Sequential substitutions in a helical minibinder directed at Kytococcus ThiS

The target was the thiamine biosynthesis protein ThiS from Kytococcus, a small sulfur-carrier protein, and the binder was an 80-residue helical minibinder.

Target sequence: MSTPTTIRFNGTERTVPPGTTLEQLVTEVLGPGHAGVAAAVGQQVVPAGAWGLTVLAEGDQVELLTPVAGG

Starting binder sequence: PSEEEIARRLVRAFKRLIEKIKERYDLEEDEELREFVKGIRNTIENADKMSAKRLAVHLKIALGYVPEFAEEIIADLLRQ

Predicted starting complex, target first:
């Protein structure tokens, strides 16, 4: 069994399966069809076209700028 | 400058960004941009619970999304 990856998501710890991409995380949290969402990993902006190629690593700090309250 | 002072400057930059977006675009016509502005407002509303470092990252994200405003907003920050 693979060990889950622990990230920091908008200031809070969260575990994800190993190999989870930023696109997968955004879709899980906000659902498909989200609008106006922007993201950074490790203080670097990740454009939406690159989310599917951005694999989350242990300790990554993921920040989403999102219209949903609380996060 | 203190962390509190840095945070206040960053929040002011977010508010100015919203003003610039609304001056240039009709949010009624652009769902993506309308939702993006809601995201900025969410960050402003939660700013007192965020470190200045996280606020700076959020501003960097926002300016990457609307790069046409980045020079203007950065110039405003530097005038502080």
């Amino acid at each position: 069994m693979s060990t889950p990856t622990t990230i920091r998501f908008n200031g809070t710890e969260r575990t994800v399966p190993p190999g989870t991409t930023l696109e997968q995380l955004v879709t899980e949290v906000l659902g498909p069809g989200h609008a106006g969402v922007a993201a950074a990993v490790g203080q670097q902006v990740v454009p939406a076209g690159a989310w599917g190629l951005t694999v989350l690593a242990e300790g990554d700090q993921v920040e989403l700028l999102t219209p949903v309250a609380g996060g | 400058p203190s962390e509190e002072e840095i945070a206040r400057r960053l929040v002011r930059a977010f508010k100015r960004l919203i003003e610039k977006i609304k001056e240039r675009y009709d949010l009624e016509e652009d769902e993506e941009l309308r939702e993006f502005v809601k995201g900025i407002r969410n960050t402003i509303e939660n700013a007192d619970k965020m470190s200045a470092k996280r606020l700076a990252v959020h501003l960097k994200i926002a300016l990457g999304y609307v790069p046409e405003f980045a020079e203007e907003i950065i110039a405003d920050l530097l005038r502080q």

The site on the target combined strand residues A38, A39, A40, E63, L64 and L65 with loop residues around N10, A35–V37, Q43 and T66–A69. It was therefore largely small and apolar, with one acidic residue, E63, and several exposed backbone groups. In the starting design, binder helix 2 lay over the A35 and P67 loops, while helix 3 crossed the strands: I61 covered A38–A40, and R54 formed a salt bridge with E63. Structures and binding effects alike were computed by a model, not measured. Each round was compared with the baseline, the best design so far.

The first round combined F36L, V57G and I61W. In the binder, F36 had packed on L65, V57 on Q43 and E63, and I61 on A38, A39, A40 and E63. In terms of binding the target, this set presumably made the binder far inferior to the baseline, which was retained. The model gave no reliable placement, so no new contacts could be read. A likely factor was size, with two side chains shrinking and a third becoming much bulkier, but the three effects were not separated.

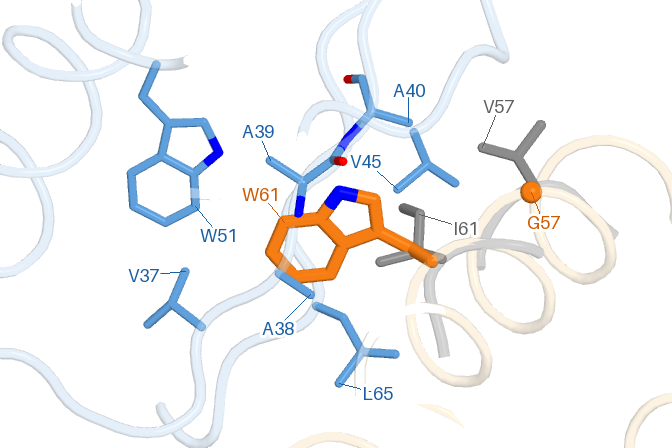
I61W and V57G laid onto the earlier design's pose, with old side chains in gray, new ones in orange and target residues V37, A38, A39, A40, V45, W51 and L65 in blue. Each close-up shows one of several predicted models, with close polar atoms joined by dashes; the description keeps to bonds found in a majority of the models.

The second round carried R24K, F36A and H58F. R24 had no steady target contact, F36 packed on L65, and H58 both hydrogen-bonded to E63 and packed on it. The variant's affinity for the target was estimated to be far lower than that of the baseline, which stayed unchanged. Its pose was again unreliable. Phenylalanine cannot hydrogen-bond through its side chain, so losing the polar link to E63 may have contributed.

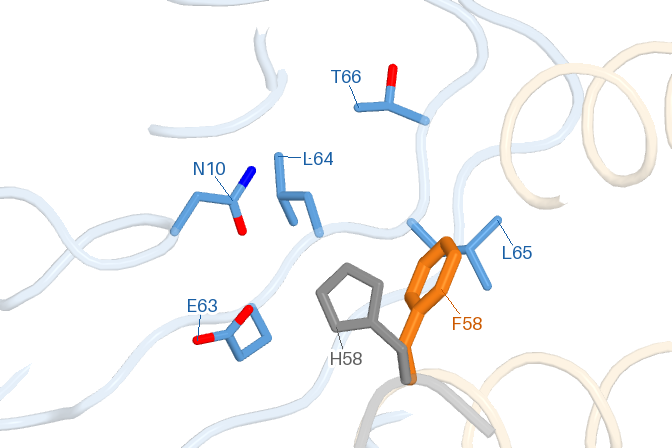
H58F laid onto the earlier design's pose, with target residues N10, E63, L64, L65 and T66.

The third round introduced E35T, N46T and I61F. E35 had packed on A35, N46 had no steady contact, and I61 covered the alanine strand and E63. Against the target, the variant was predicted to perform far worse than the baseline, which was kept. No dependable interface was modelled. The larger, flat ring of phenylalanine possibly fitted the I61 position poorly, although E35T could equally have mattered.

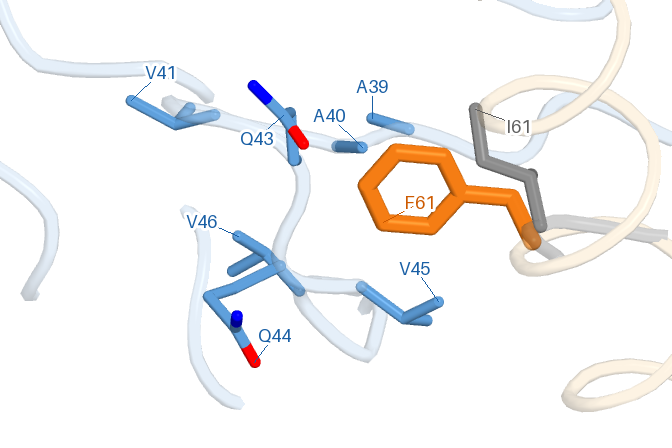
I61F laid onto the earlier design's pose, with target residues A39, A40, V41, Q43, Q44, V45 and V46.

The fourth round paired H58Y with G64S. H58 had contacted only E63, and G64 had made no steady contact. Predicted binding affinity following these substitutions turned out higher, and the variant became the new baseline. Y58 hydrogen-bonded to N10 and E63 and packed on E63, L64 and L65; S64 packed on V45. I61 also gained L65, and Y65 gained G36. Tyrosine probably suited this mixed surface because it is both aromatic and polar, though the contribution of G64S was not isolated.

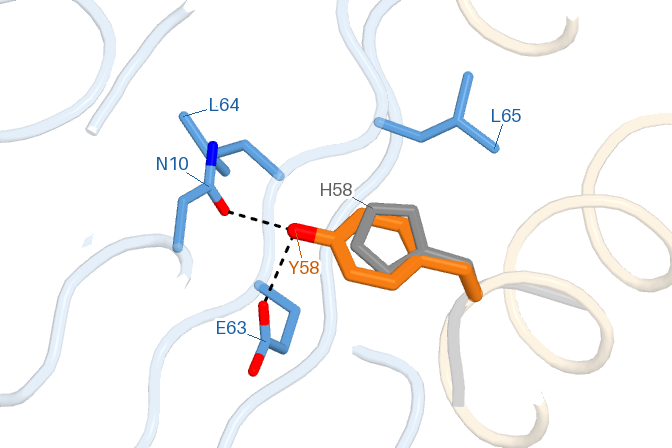
H58Y, with target residues N10, E63, L64 and L65.

The fifth round tested E35G, K38E and Y65F on the new baseline. There, E35 packed on A35, K38 on P67 and Y65 on G36. A quick pass on the set suggested that it would hurt predicted binding badly, and the baseline stood. G35 only grazed G36 and P67, E38 still packed on P67, and F65 made weak contact with G36, V37 and A38. N42 gained a hydrogen bond to the backbone of P67, while E32 lost its bond to the backbone of G36. Glycine's lack of a side chain may explain the thinner contact at position 35, but the contacts do not fully account for so large a drop.

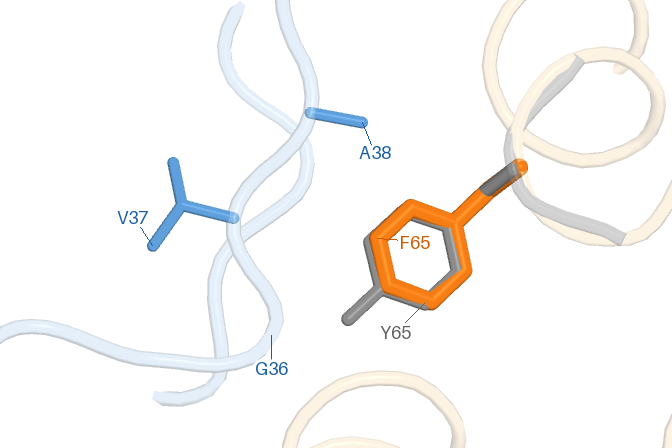
Y65F, with target residues G36, V37 and A38.

The sixth round joined E35D to R54K. E35 packed on A35, whereas R54 hydrogen-bonded to the backbone of N10 and formed the salt bridge with E63. In terms of binding the target, the pair presumably made the binder far inferior to the baseline, which was not replaced. K54 kept the salt bridge but lost the N10 bond. D35 moved to P67, N42 gained the P67 backbone, and contacts from E32 to G36, V57 to E63 and Y58 to L64 disappeared. Lysine has fewer hydrogen-bonding groups than arginine, which plausibly left it unable to serve both partners.

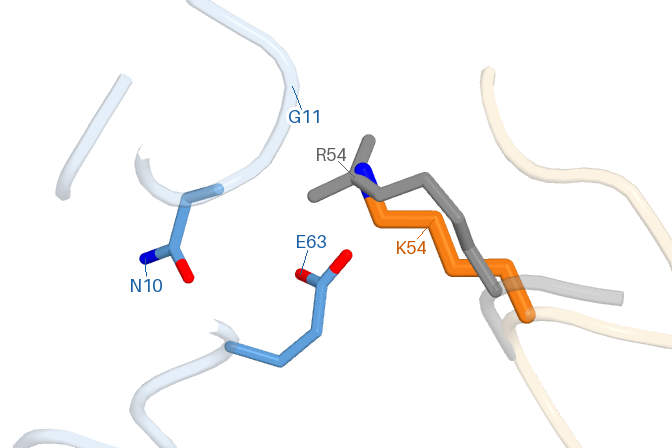
R54K, with target residues N10, G11 and E63.

The seventh round combined V57W and Y58N. V57 packed on Q43 and E63; Y58 bonded to N10 and E63 and packed on E63, L64 and L65. The variant's affinity for the target was estimated to be far lower than that of the baseline, which was left in place. No trustworthy pose emerged. Asparagine is polar but has no aromatic ring to cover the leucines, a possible cause alongside the bulk of W57.

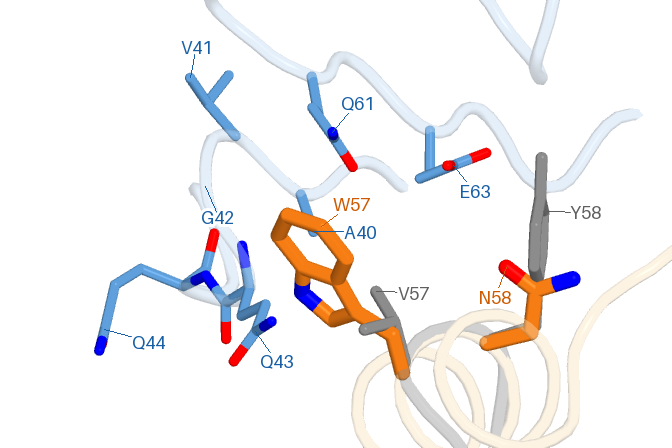
V57W and Y58N laid onto the earlier design's pose, with target residues A40, V41, G42, Q43, Q44, Q61 and E63.

The eighth round brought together E35L, F36A and V57T. E35 had packed on A35, F36 on L65, and V57 on Q43 and E63. Against the target, the variant was predicted to perform far worse than the baseline, so nothing was carried forward. The model again failed to place the interface with confidence. The set altered apolar character at three contact positions, and its loss could not be assigned to any one of them.

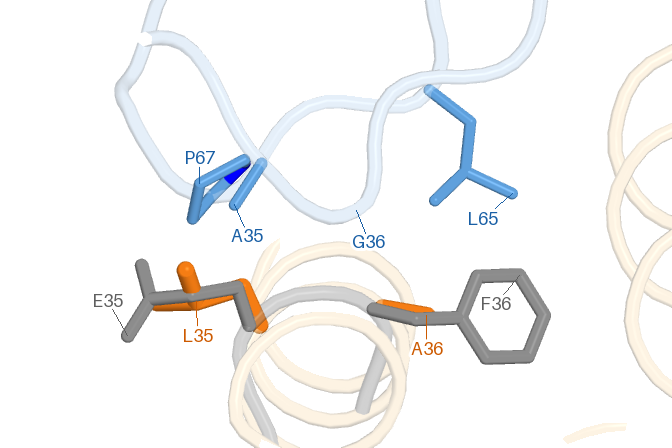
E35L and F36A laid onto the earlier design's pose, with target residues A35, G36, L65 and P67.

The ninth round placed E35D beside K53Q. E35 packed on A35, and K53 made only slight contact with Q43. Predicted binding affinity following this pair turned out essentially unchanged, and the baseline was retained. D35 packed on P67 instead, Q53 still only brushed Q43, N42 gained a bond to the P67 backbone, and E32 lost its bond to G36. Aspartate keeps glutamate's negative charge, which may be why the exchange was tolerated. Because E35D was also present in the sixth round, R54K became the likelier source of that loss.

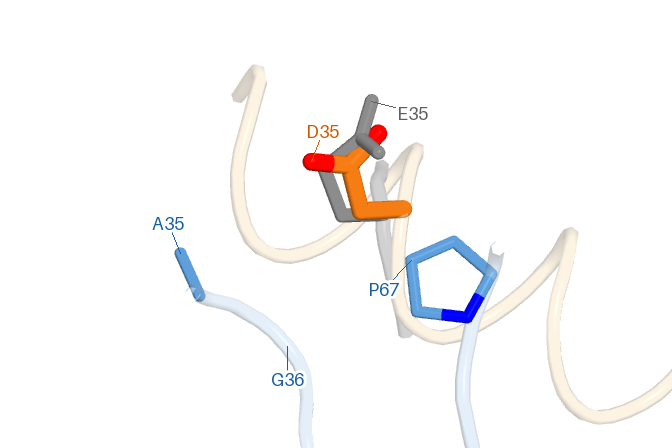
E35D, with target residues A35, G36 and P67.

The tenth round carried E35D, K53E and I61R. E35 packed on A35, K53 grazed Q43, and I61 covered A38, A39, A40, E63 and L65. A quick pass on the set suggested severe harm to predicted binding, and the baseline stayed as it was. No interface could be read with confidence. Placing a charged arginine against the apolar alanines is the most plausible problem, though K53E had not been tested separately.

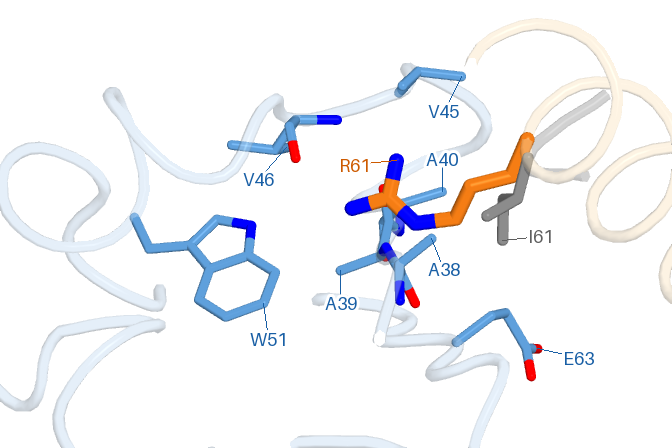
I61R laid onto the earlier design's pose, with target residues A38, A39, A40, V45, V46, W51 and E63.

The eleventh round combined F36A, K53E and Y65F. F36 packed on L65, K53 scarcely reached Q43, and Y65 packed on G36. In terms of binding the target, the set presumably made the binder superior to the baseline, and it was carried forward as the new one. A36 kept only slight contact with G36 and L65, E53 hydrogen-bonded to Q43, and F65 packed on G36, V37 and A38. E31 gained A35 and N42 the P67 backbone, while E32 lost its packing on A35, and K60 and S64 theirs on V45. F65, being less polar than tyrosine, probably suited its apolar surroundings, but credit among the three remained unresolved.

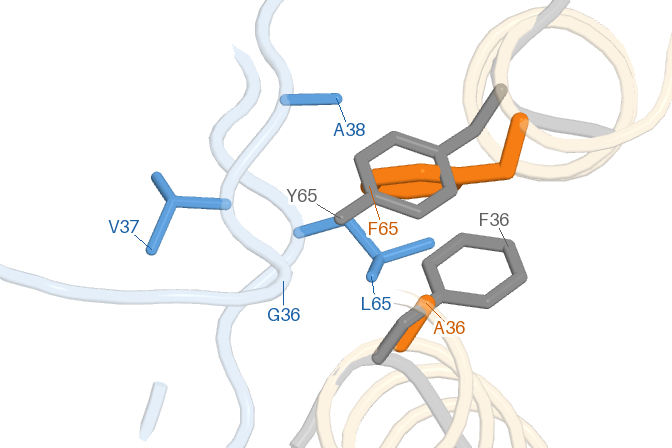
Y65F and F36A, with target residues G36, V37, A38 and L65.

The twelfth round paired A62H with F65Y, the latter restoring the earlier residue. A62 lightly touched L65, and F65 packed on G36, V37 and A38. The variant's affinity for the target was estimated to be far lower than that of the baseline, which was kept. Its pose was not dependable. Histidine is larger and more polar than alanine and may have been poorly accommodated near L65; the reversal at position 65 could also have contributed.

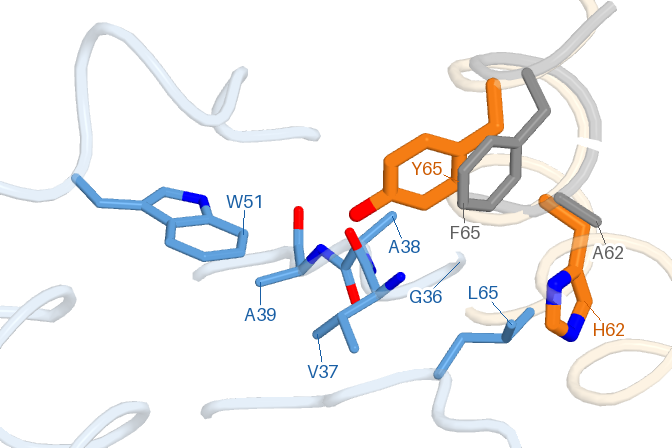
F65Y and A62H laid onto the earlier design's pose, with target residues G36, V37, A38, A39, W51 and L65.

The thirteenth round introduced V57L, K60T and F65I. V57 packed on Q43 and E63, K60 hydrogen-bonded to the backbone of Q43, and F65 packed on G36, V37 and A38. Against the target, the variant was predicted to perform far worse than the baseline, which remained in use. No reliable contacts were modelled. Threonine is shorter than lysine and may not have reached Q43, but the other two substitutions also altered contact residues.

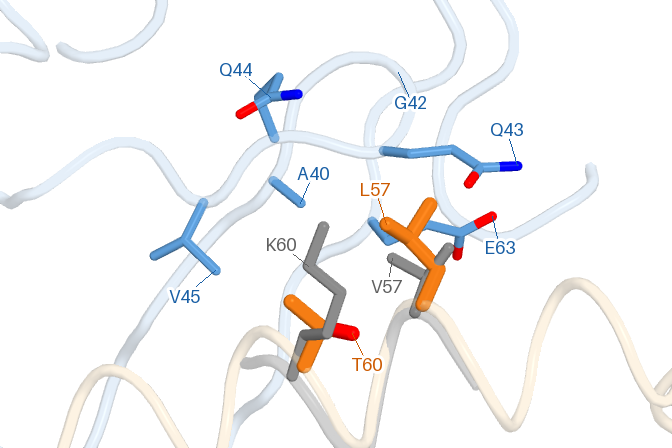
V57L and K60T laid onto the earlier design's pose, with target residues A40, G42, Q43, Q44, V45 and E63.

The fourteenth round carried E31G, E32R and Y58V. E31 packed on A35, E32 hydrogen-bonded to the backbone of G36, and Y58 joined N10 and E63 to the leucines. Predicted binding affinity following these substitutions turned out far lower, and the baseline did not change. The interface was not confidently placed. Valine can supply apolar contact but no side-chain hydrogen bond, a probable weakness at position 58, although all three changes removed contacting side chains.

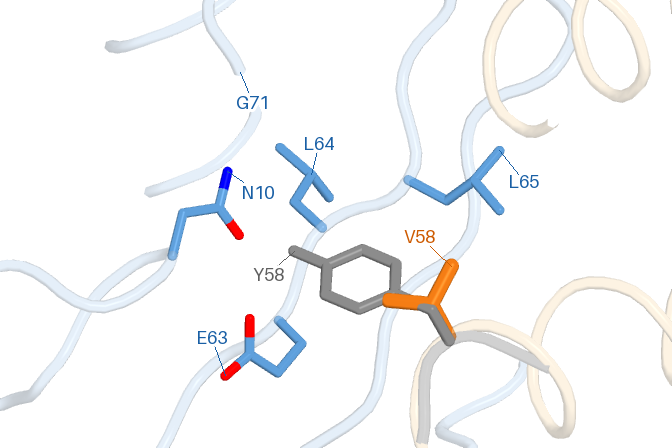
Y58V laid onto the earlier design's pose, with target residues N10, E63, L64, L65 and G71.

The fifteenth round combined A36L and S64D. A36 made slight contact with G36 and L65, and S64 with A38 and V45. A quick pass on the pair suggested a large loss of predicted binding, so the baseline was preserved. The model offered no secure pose. Aspartate's charge was probably unwelcome beside apolar A38 and V45, but A36L was not tested apart from it.

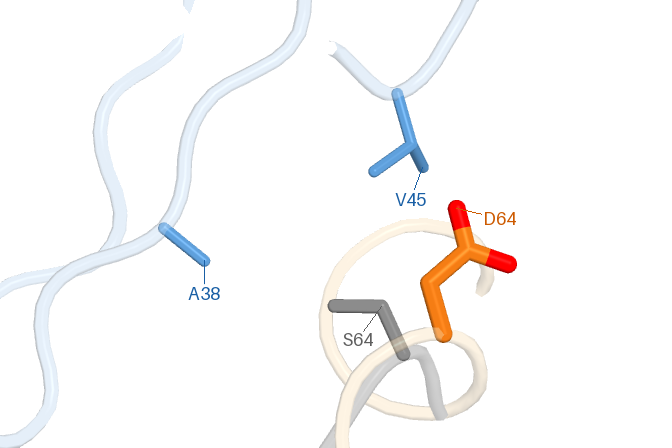
S64D laid onto the earlier design's pose, with target residues A38 and V45.

The sixteenth round joined E32H to K38R. E32 hydrogen-bonded to the backbone of G36, and K38 packed on P67. In terms of binding the target, the pair was presumably on par with the baseline, which was not replaced. H32 only skimmed A35 and G36, whereas R38 still packed on P67. Arginine preserves lysine's positive charge and length, consistent with little change there.

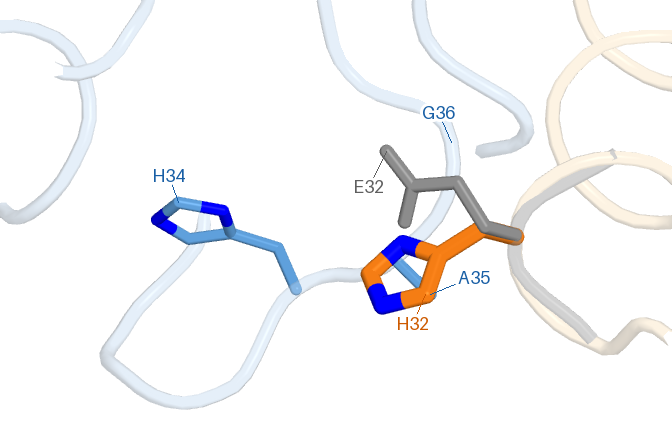
E32H, with target residues H34, A35 and G36.

The best design overall was thus the one from the eleventh round, carrying F36A, K53E, H58Y, G64S and Y65F relative to the start. It was predicted to bind far better than the starting design.

Final binder sequence: PSEEEIARRLVRAFKRLIEKIKERYDLEEDEELREAVKGIRNTIENADKMSAERLAVYLKIALSFVPEFAEEIIADLLRQ

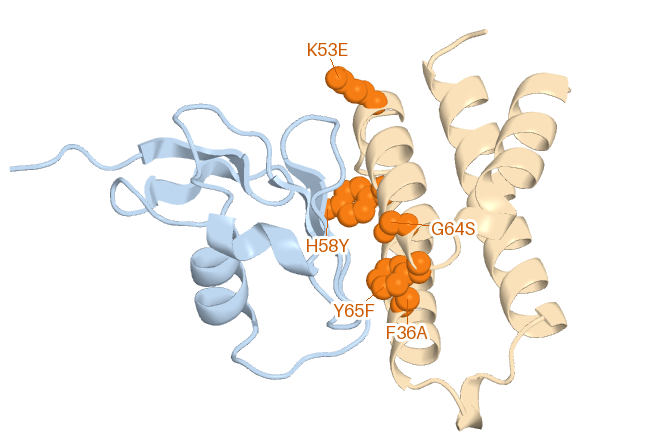
The whole final complex, with the target in pale blue, the binder in pale orange and the side chains that differ from the start as orange spheres.

Taken together, the predictions favored a binder whose helix 3 carries most of the interface. Position 61 called for a medium-sized apolar side chain over A38–A40: tryptophan, phenylalanine and arginine each appeared only in sets that lost heavily. Position 58 favored tyrosine, which joins N10 and E63 to the leucines; sets with phenylalanine, asparagine or valine there all fell. Arginine at 54 was favored over lysine for linking E63 and N10. Valine at 57 and lysine at 60 are best retained, though their replacements were never tested alone. Phenylalanine at 65 suited G36, V37 and A38 in the best design, yet it also appeared in a losing set, so its benefit depended on context or partners. Alanine at 36 was likewise found in both winning and losing sets.

Helix 2 was more permissive. Aspartate could stand in for E35, arginine for K38 and histidine for E32 without predicted loss in the pairs tested, whereas glycine, threonine or leucine at 35 came only with losses. The predictions advise against placing charge over the alanine strand or near V45, and against bulky replacements at I61. Most of these lessons rest on combined substitutions, and single-residue tests would be needed to confirm them.